Substitutions in a minibinder against a CENP-V/GFA domain-containing protein

The target was a CENP-V/GFA domain-containing protein.

Target sequence: MTANAKPEIELRANCACGEVTLSVAGRIRSMFMCSCEDCQRATGTGHSTVALARPADVTVTGPTASFARPAHSGATLTRWFCPACGTPLYAQSSRAPDLLMLPVGLFGSSADWFAPNQLIFARSHHEWDALPDGLPQHDTYRDPETPR

Starting binder sequence: HYNFPTVEEFDAADYDIFYYDYIIRRYRLQYAEKSGAPISPEIEAALKKLDTVFDAETMREFLKLIEEQQ

The predicted pose of the binder on its target:
């Protein structure tokens, strides 16, 4: 059971146009995939790939814009992106203010550390969207009847 | 197992927020199925805080109160 890895990373990424830089230096708290419809719309693919980091470990430089919407939980989910090129930068749930959601693809070829521990919102998953074998899956959030 | 983590186990495991949500939902499920006694005011208050914001200190407080109930 190696699913609890929390890699220590120190990385810098730019949006596609270069106007925004995101730096992360610290321990990744969790890594997951999500197939909810909002994640599908936000990424333009079948699922998101997310790493959770503490805000204190993340620095963003440059102009950003945001969009906020209600999540299934009733919290507000806010996404930040580059207003010039649209590159997603990070997101945050109002219910977890001590965590930022980093889109792993922002780090490009420097994303080898990504090892998701679960898929949430599997009920919205499409058969055409191939996912890693053996990934624990949940219809919405983690099911209380499955204690891991 | 239906056993909740102790405060020591919780601190050592360094759980993510999805596991916070799992623990809370499991407590509510087990309590609704097994208990006729009212939830203590202190546990109820901790649960109300956790319904709004996931916070490790409040999770620790919640788990400590559950341990004391045992």
């Amino acid at each position: 059971m190696t699913a609890n890895a929390k890699p220590e990373i120190e990385l810098r990424a730019n949006c596609a146009c270069g106007e925004v830089t995101l730096s992360v230096a610290g321990r990744i708290r969790s890594m997951f995939m999500c197939s909810c419809e909002d994640c599908q719309r936000a990424t333009g693919t079948g699922h998101s790939t997310v790493a959770l980091a503490r805000p204190a470990d993340v620095t963003v430089t440059g102009p950003t814009a945001s969009f906020a919407r209600p999540a299934h939980s009733g919290a507000t989910l806010t996404r930040w992106f580059c207003p010039a090129c649209g590159t997603p930068l990070y997101a945050q749930s109002s219910r977890a203010p001590d965590l930022l959601m980093l889109p792993v693809g922002l780090f490009g070829s420097s994303a080898d550390w990504f090892a998701p521990n679960q898929l949430i919102f599997a009920r919205s998953h499409h058969e055409w969207d191939a996912l890693p074998d053996g990934l624990p899956q949940h219809d919405t959030y983690r099911d209380p009847e499955t204690p891991r | 197992h239906y056993n909740f983590p102790t405060v020591e186990e919780f601190d050592a495991a360094d759980y993510d927020i999805f596991y916070y949500d799992y623990i809370i939902r499991r407590y509510r499920l087990q309590y609704a199925e097994k208990s006729g006694a009212p939830i203590s005011p202190e546990i109820e208050a901790a649960l109300k805080k956790l319904d709004t914001v996931f916070d490790a200190e409040t999770m620790r407080e919640f788990l400590k109160l559950i341990e004391e109930q045992q």

All structures and binding outcomes below were computed, with no experimental measurement behind them.

The first candidate carried F54->L and gave a predicted gain over the starting design. The start had no reliably modelled binding position, whereas the new loop leucine lay against target R95 and shared a backbone-to-backbone hydrogen bond with it. Leucine may have fitted there more easily than an aromatic ring. This candidate became the baseline, the best design so far, from which the next was made and against which it was judged.

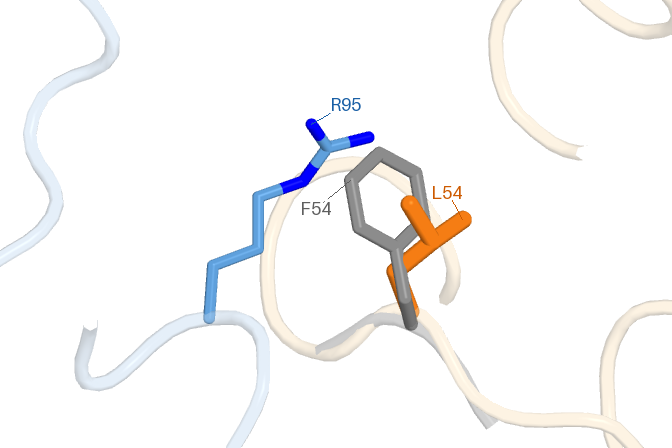
Binder F54->L beside target R95, with the old side chain gray, the new one orange and the target blue. Here and below, any dashes link polar atoms that lie close in one sampled model; the text follows the consensus of the predictions, so the two can differ.

D14->E/S40->N/T52->E/V53->Q produced a predicted loss. In the baseline, binder D14 formed a salt bridge with target R29 and a backbone hydrogen bond to target K6, and binder V53 rested on target P97, while S40 and T52 made little contact. The candidate could not be placed reliably, and no single substitution could be blamed.

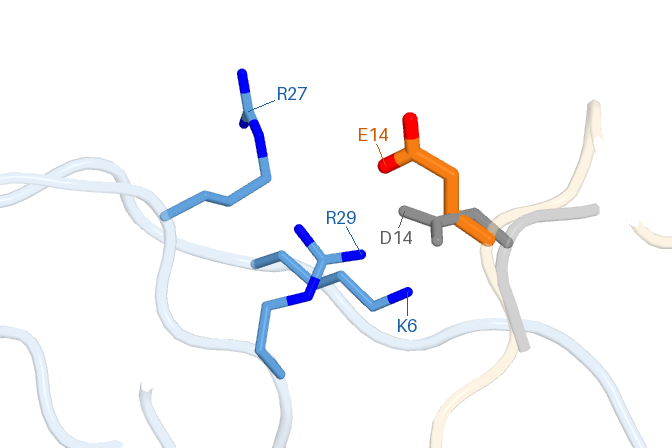
Binder D14->E with target K6, R27 and R29.

With L54->W, the result was a predicted loss. Leucine had packed against target R95, but tryptophan left the binding position uncertain. As with the original phenylalanine, a bulky ring seemed poorly suited to this loop.

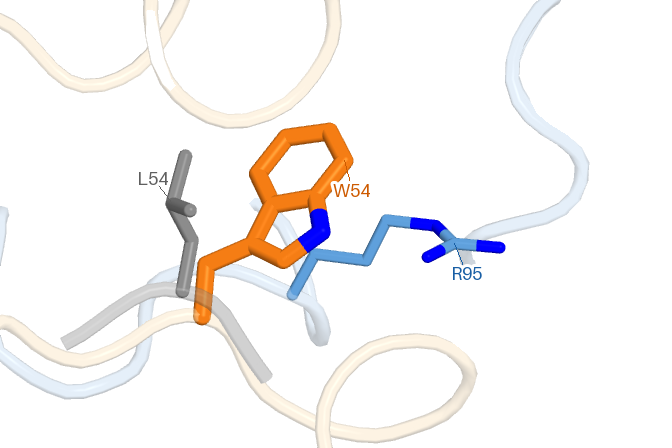
Binder L54->W beside target R95.

R25->L/V53->E brought a large predicted loss, and no dependable complex emerged. Binder R25, in helix 2, had hydrogen-bonded to the backbone of target R142, which a leucine side chain cannot do. Glutamate put a charge where valine had met the nonpolar ring of target P97. Either change could have mattered.

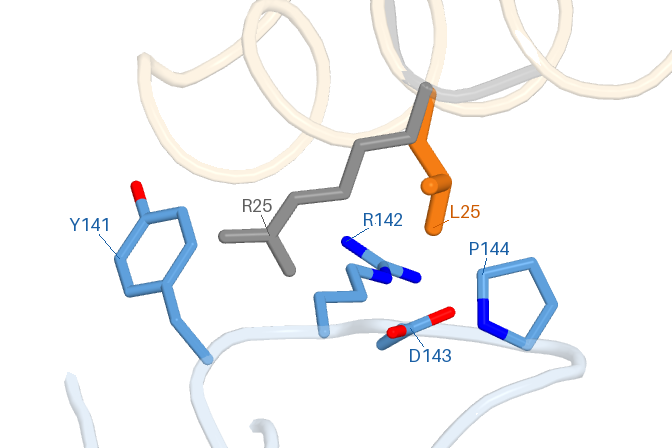
Binder R25->L overlaid on the baseline pose, with target Y141, R142 and P144.

The next candidate, L50->E, showed a predicted loss. Binder L50, in helix 3, had bonded to target R95 through its backbone, so the contacts did not explain why a new side chain unsettled the complex. Leucine may have supported the binder's own fold.

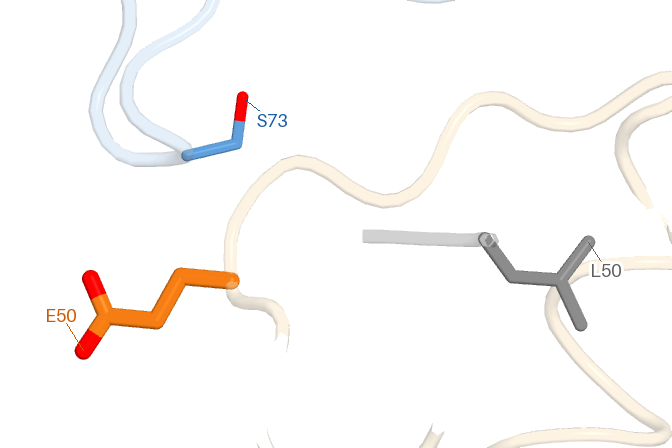
Binder L50->E overlaid on the baseline pose, with target S73.

For D21->E/R25->Y/E33->R/L50->Y, a large loss was predicted. Binder D21 had formed a salt bridge with target R95 and a hydrogen bond with target Y141, R25 and L50 had made hydrogen bonds of their own, and E33 had no consistent partner. With no convincing arrangement for the candidate, the effects could not be separated.

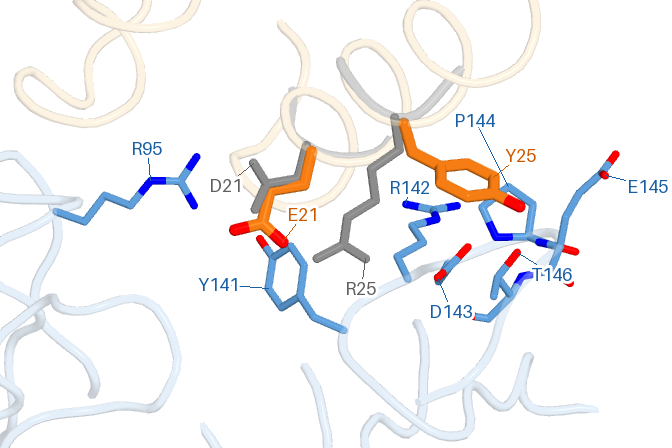
Binder D21->E/R25->Y overlaid on the baseline pose, with target R95, Y141, R142 and P144.

L54->E led to a predicted loss. Although glutamate might have been expected to pair with target R95, the binder had no settled position. Leucine's nonpolar contact with that arginine was apparently more useful than an opposite charge.

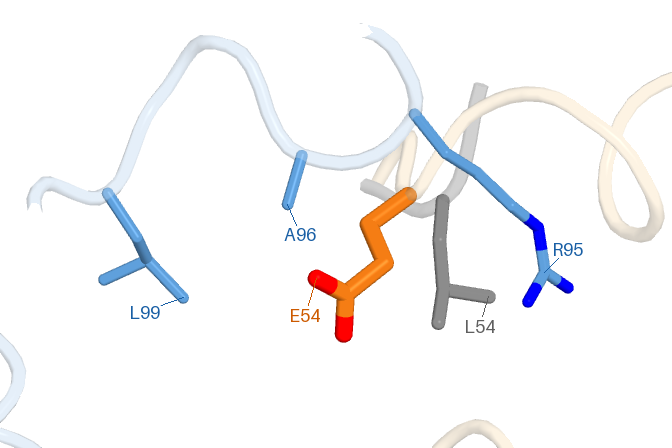
Binder L54->E overlaid on the baseline pose, with target R95, A96 and L99.

F18->L/D55->T gave a large predicted gain and became the baseline. In helix 2, binder L18 kept the phenylalanine's contacts with target F32 and Q118 but not those with I120 and Y141. Binder loop residue D55 had sat near the similarly negative target D98, whereas threonine packed against target P97 and D98. Relief of that repulsion was a plausible cause, though the pair did not isolate it.

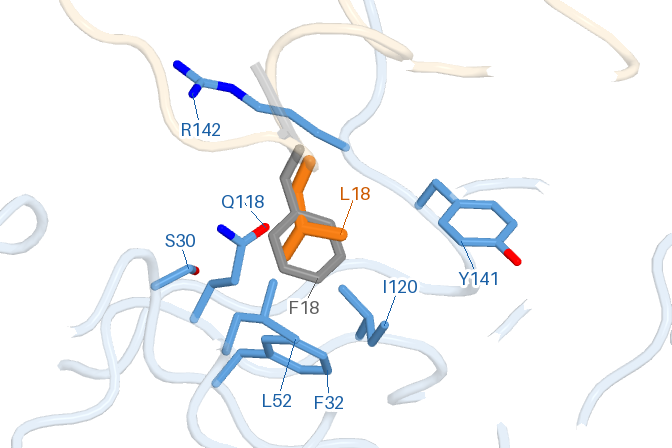
Binder F18->L with target F32, Q118, I120 and Y141.

Y19->E yielded a predicted gain and was carried forward. This helix 2 position exchanged packing against target R142 for a hydrogen bond to target N4. Elsewhere, binder D16 and L29 came to rest on target S30 and P144, respectively, so the benefit may have come partly from a better overall seating.

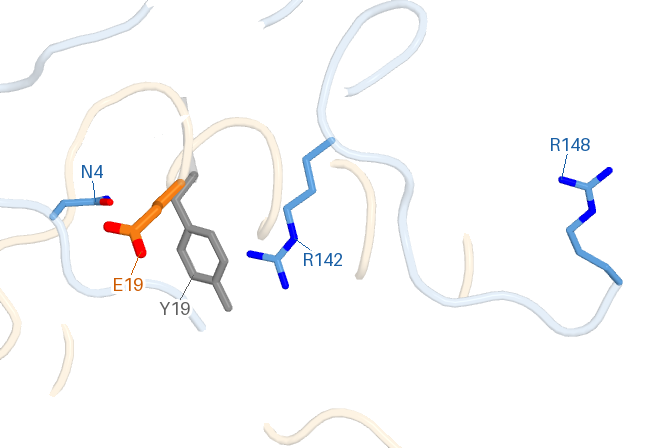
Binder Y19->E with target N4, R142 and R148.

Y15->E/E19->V/Y22->A/L54->H caused a large predicted loss and left the complex poorly defined. Alanine removed the binder ring that had lain against target M1, R142 and P144, valine could not keep the side-chain bond to target N4, and histidine replaced the leucine beside target R95. Binder Y15 had only grazed target K6. Their individual costs remained unknown.

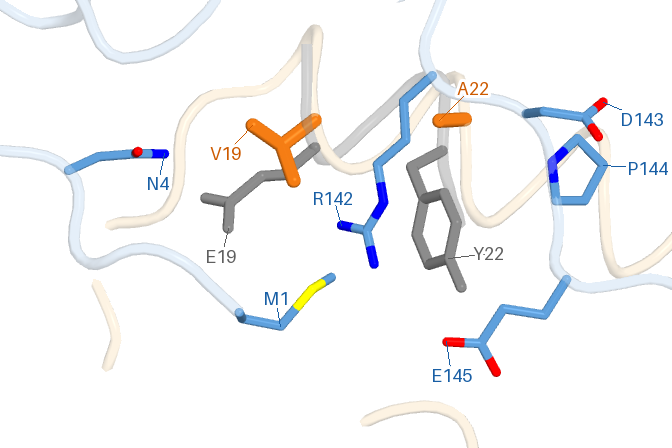
Binder E19->V/Y22->A overlaid on the baseline pose, with target M1, N4, R142 and P144.

For L50->Y alone, the predicted loss was large. The backbone hydrogen bond to target R95 dwindled to a marginal contact, and new packing between binder I17 and target A96 did not compensate. The larger ring may have shifted helix 3.

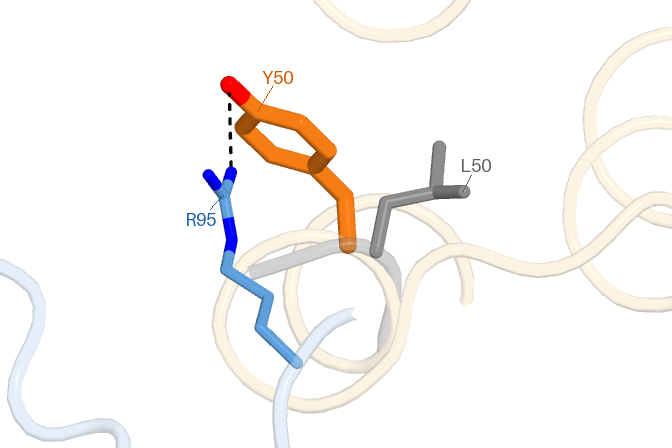
Binder L50->Y beside target R95.

D14->S/R25->H/R26->V/L50->E resulted in a large predicted loss, with no trustworthy placement. Serine lacked the charge for the salt bridge to target R29. Both binder arginines had lain against target P144, and R26 had also bonded to the backbone of target E145, roles that shorter side chains probably could not fill. L50->E had already been unfavorable alone.

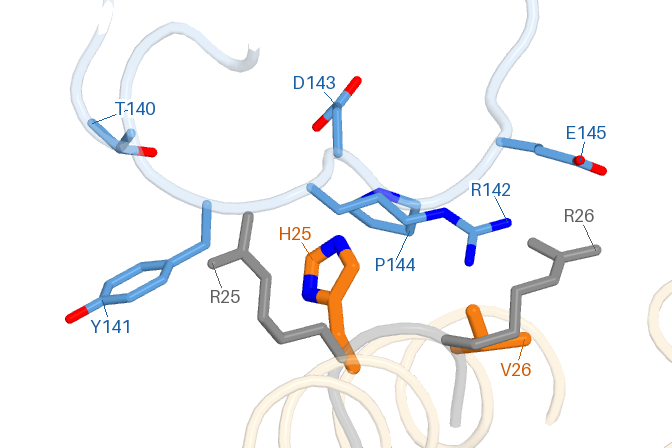
Binder R25->H/R26->V overlaid on the baseline pose, with target Y141, P144 and E145.

L18->F/E19->D/D21->M/V53->A produced a predicted gain, and all four substitutions entered the baseline. The restored binder F18 reached target I120 as well as F32, Q118 and Y141. Binder M21 gave up the salt bridge to target R95 and packed against target Y141, while A53 kept the contact with target P97. Binder D19 only brushed target R142, and positions 16 and 19 lost their hydrogen bonds to target N4, but binder D14 added a salt bridge to target K6. Better nonpolar packing may have outweighed the lost polar contacts.

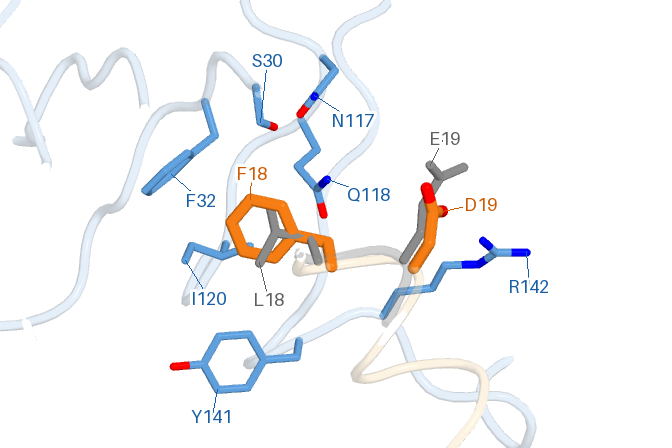
Binder L18->F/E19->D with target F32, Q118, I120, Y141 and R142.

With R25->I/L54->D came a large predicted loss, and the binding position became uncertain. Binder R25 had bonded to the backbone of target Y141 and R142, which isoleucine's side chain cannot do. Binder L54 had held a backbone bond to target R95, and an acid had fared poorly in its place before. Both substitutions may have contributed.

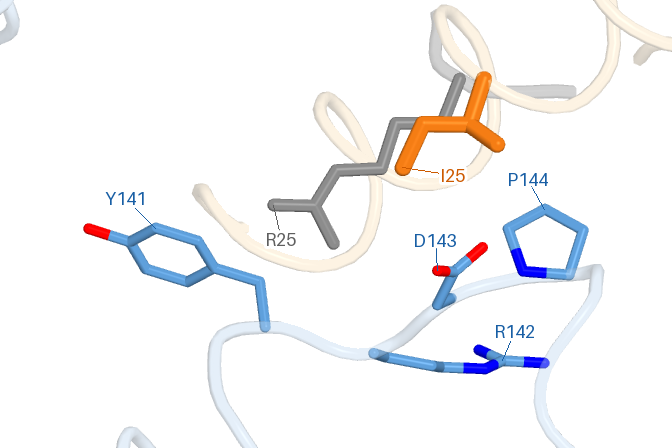
Binder R25->I overlaid on the baseline pose, with target Y141, R142 and P144.

T52->P registered a predicted loss. Either residue only skimmed target S94 and R95, but binder R25 lost its hydrogen bond to the backbone of target R142. Proline, which restricts the backbone and lacks an amide hydrogen, may have acted indirectly by distorting helix 3.

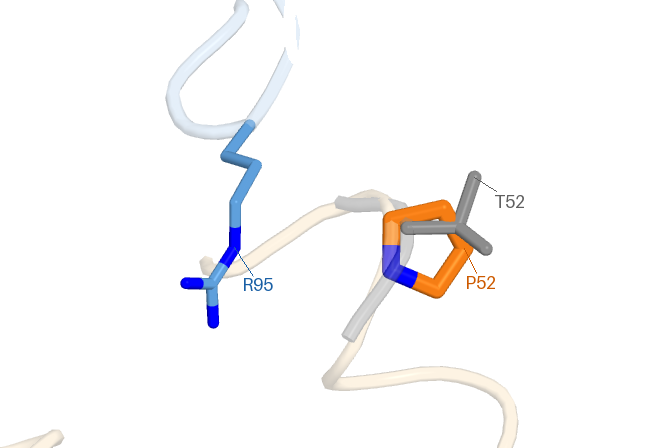
Binder T52->P beside target R95.

For D14->T/L29->V/K34->Y/D51->G, the prediction was a large loss. The candidate, which had no well-defined complex, lacked the charges that had paired binder D14 with target K6 and R29, and binder D51 with target R95. It also shortened binder L29, which had met target P144 and E145, while K34 had no regular contact. The missing salt bridges were a plausible but unisolated cause.

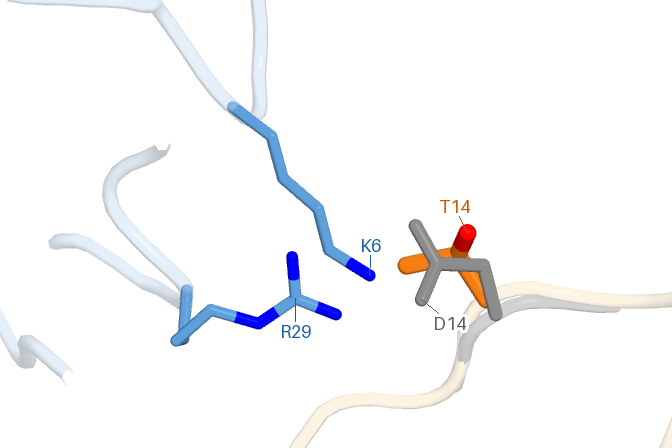
Binder D14->T overlaid on the baseline pose, with target K6 and R29.

F18->H/L50->Q gave a large predicted loss. Histidine formed hydrogen bonds to target S30 and Q118 but no longer reached target I120, and binder R25 lost its bond to target R142. Glutamine preserved the backbone bond to target R95. The new hydrogen bonds apparently did not make up for replacing two hydrophobic side chains.

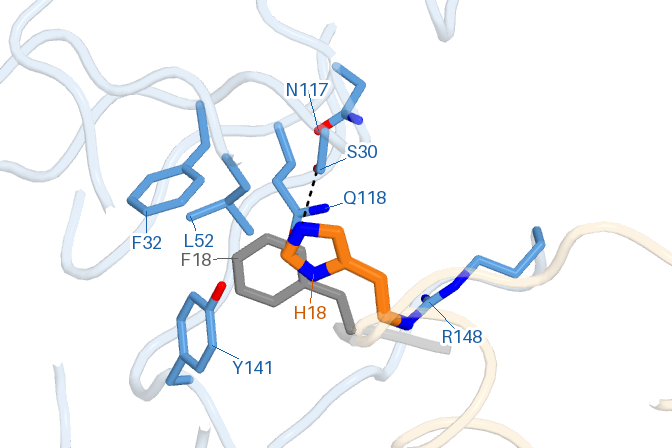
Binder F18->H with target S30, F32, Q118 and Y141.

F18->L on its own brought a predicted loss. Leucine retained target F32, Q118 and Y141 but missed I120, suggesting that the larger ring covered this patch better. The earlier gain from F18->L/D55->T therefore probably came from threonine, although the surrounding sequence had since changed.

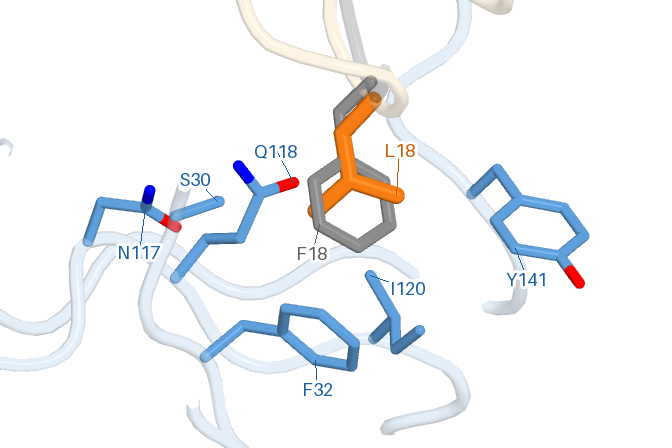
Binder F18->L with target F32, Q118, I120 and Y141.

F18->S/L29->H/L50->Q/D51->E showed a large predicted loss. Binder S18, H29 and E51 made only glancing contact with target Q118, P147 and R95, respectively, and binder R25 no longer packed against target P144. Binder Q50 kept its backbone bond to target R95. Glutamate did not reproduce aspartate's salt bridge despite its equal charge, but its share of the loss was unresolved.

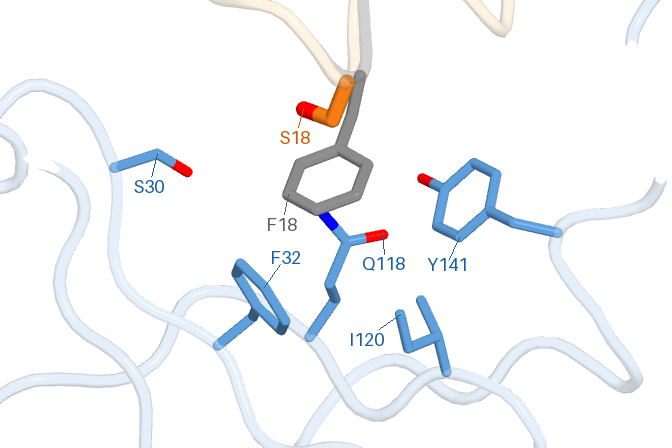
Binder F18->S with target F32, Q118, I120 and Y141.

The best design overall was the baseline established by L18->F/E19->D/D21->M/V53->A. It differed from the start by Y19->D/D21->M/V53->A/F54->L/D55->T and represented a large predicted gain, with a confidently modelled interface.

Final binder sequence: HYNFPTVEEFDAADYDIFDYMYIIRRYRLQYAEKSGAPISPEIEAALKKLDTALTAETMREFLKLIEEQQ

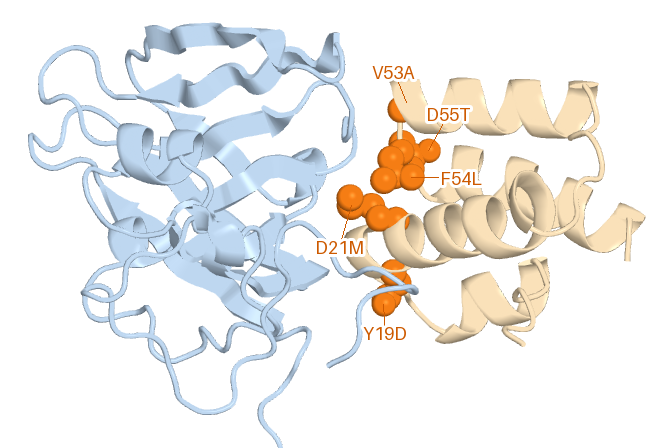
The whole final complex, with the target pale blue, the binder pale orange and side chains that differ from the start as orange spheres.

Taken together, the predictions favored a nonpolar face on binder helix 2, with phenylalanine at 18 against target F32, Q118, I120 and Y141, and with I17 and M21 against target L99 and Y141, respectively. Binder Y22, R25, R26 and L29 gathered around target P144, with R25 also bonding to the target backbone. Aspartate at binder 14 paired with target K6 and R29, and aspartate at 51 with target R95. Except at position 18, these preferences rested on modelled contacts or combined substitutions. Along the target loop from R95 to D98, the predictions favored leucine at binder 50 and 54 and, less certainly, a small nonpolar residue at 53 and uncharged threonine at 55. They disfavored aromatic or acidic residues at 50 and 54, proline at 52 and a smaller side chain at 18, and probably also the replacement of binder R25 or a negative charge beside target P97 and D98.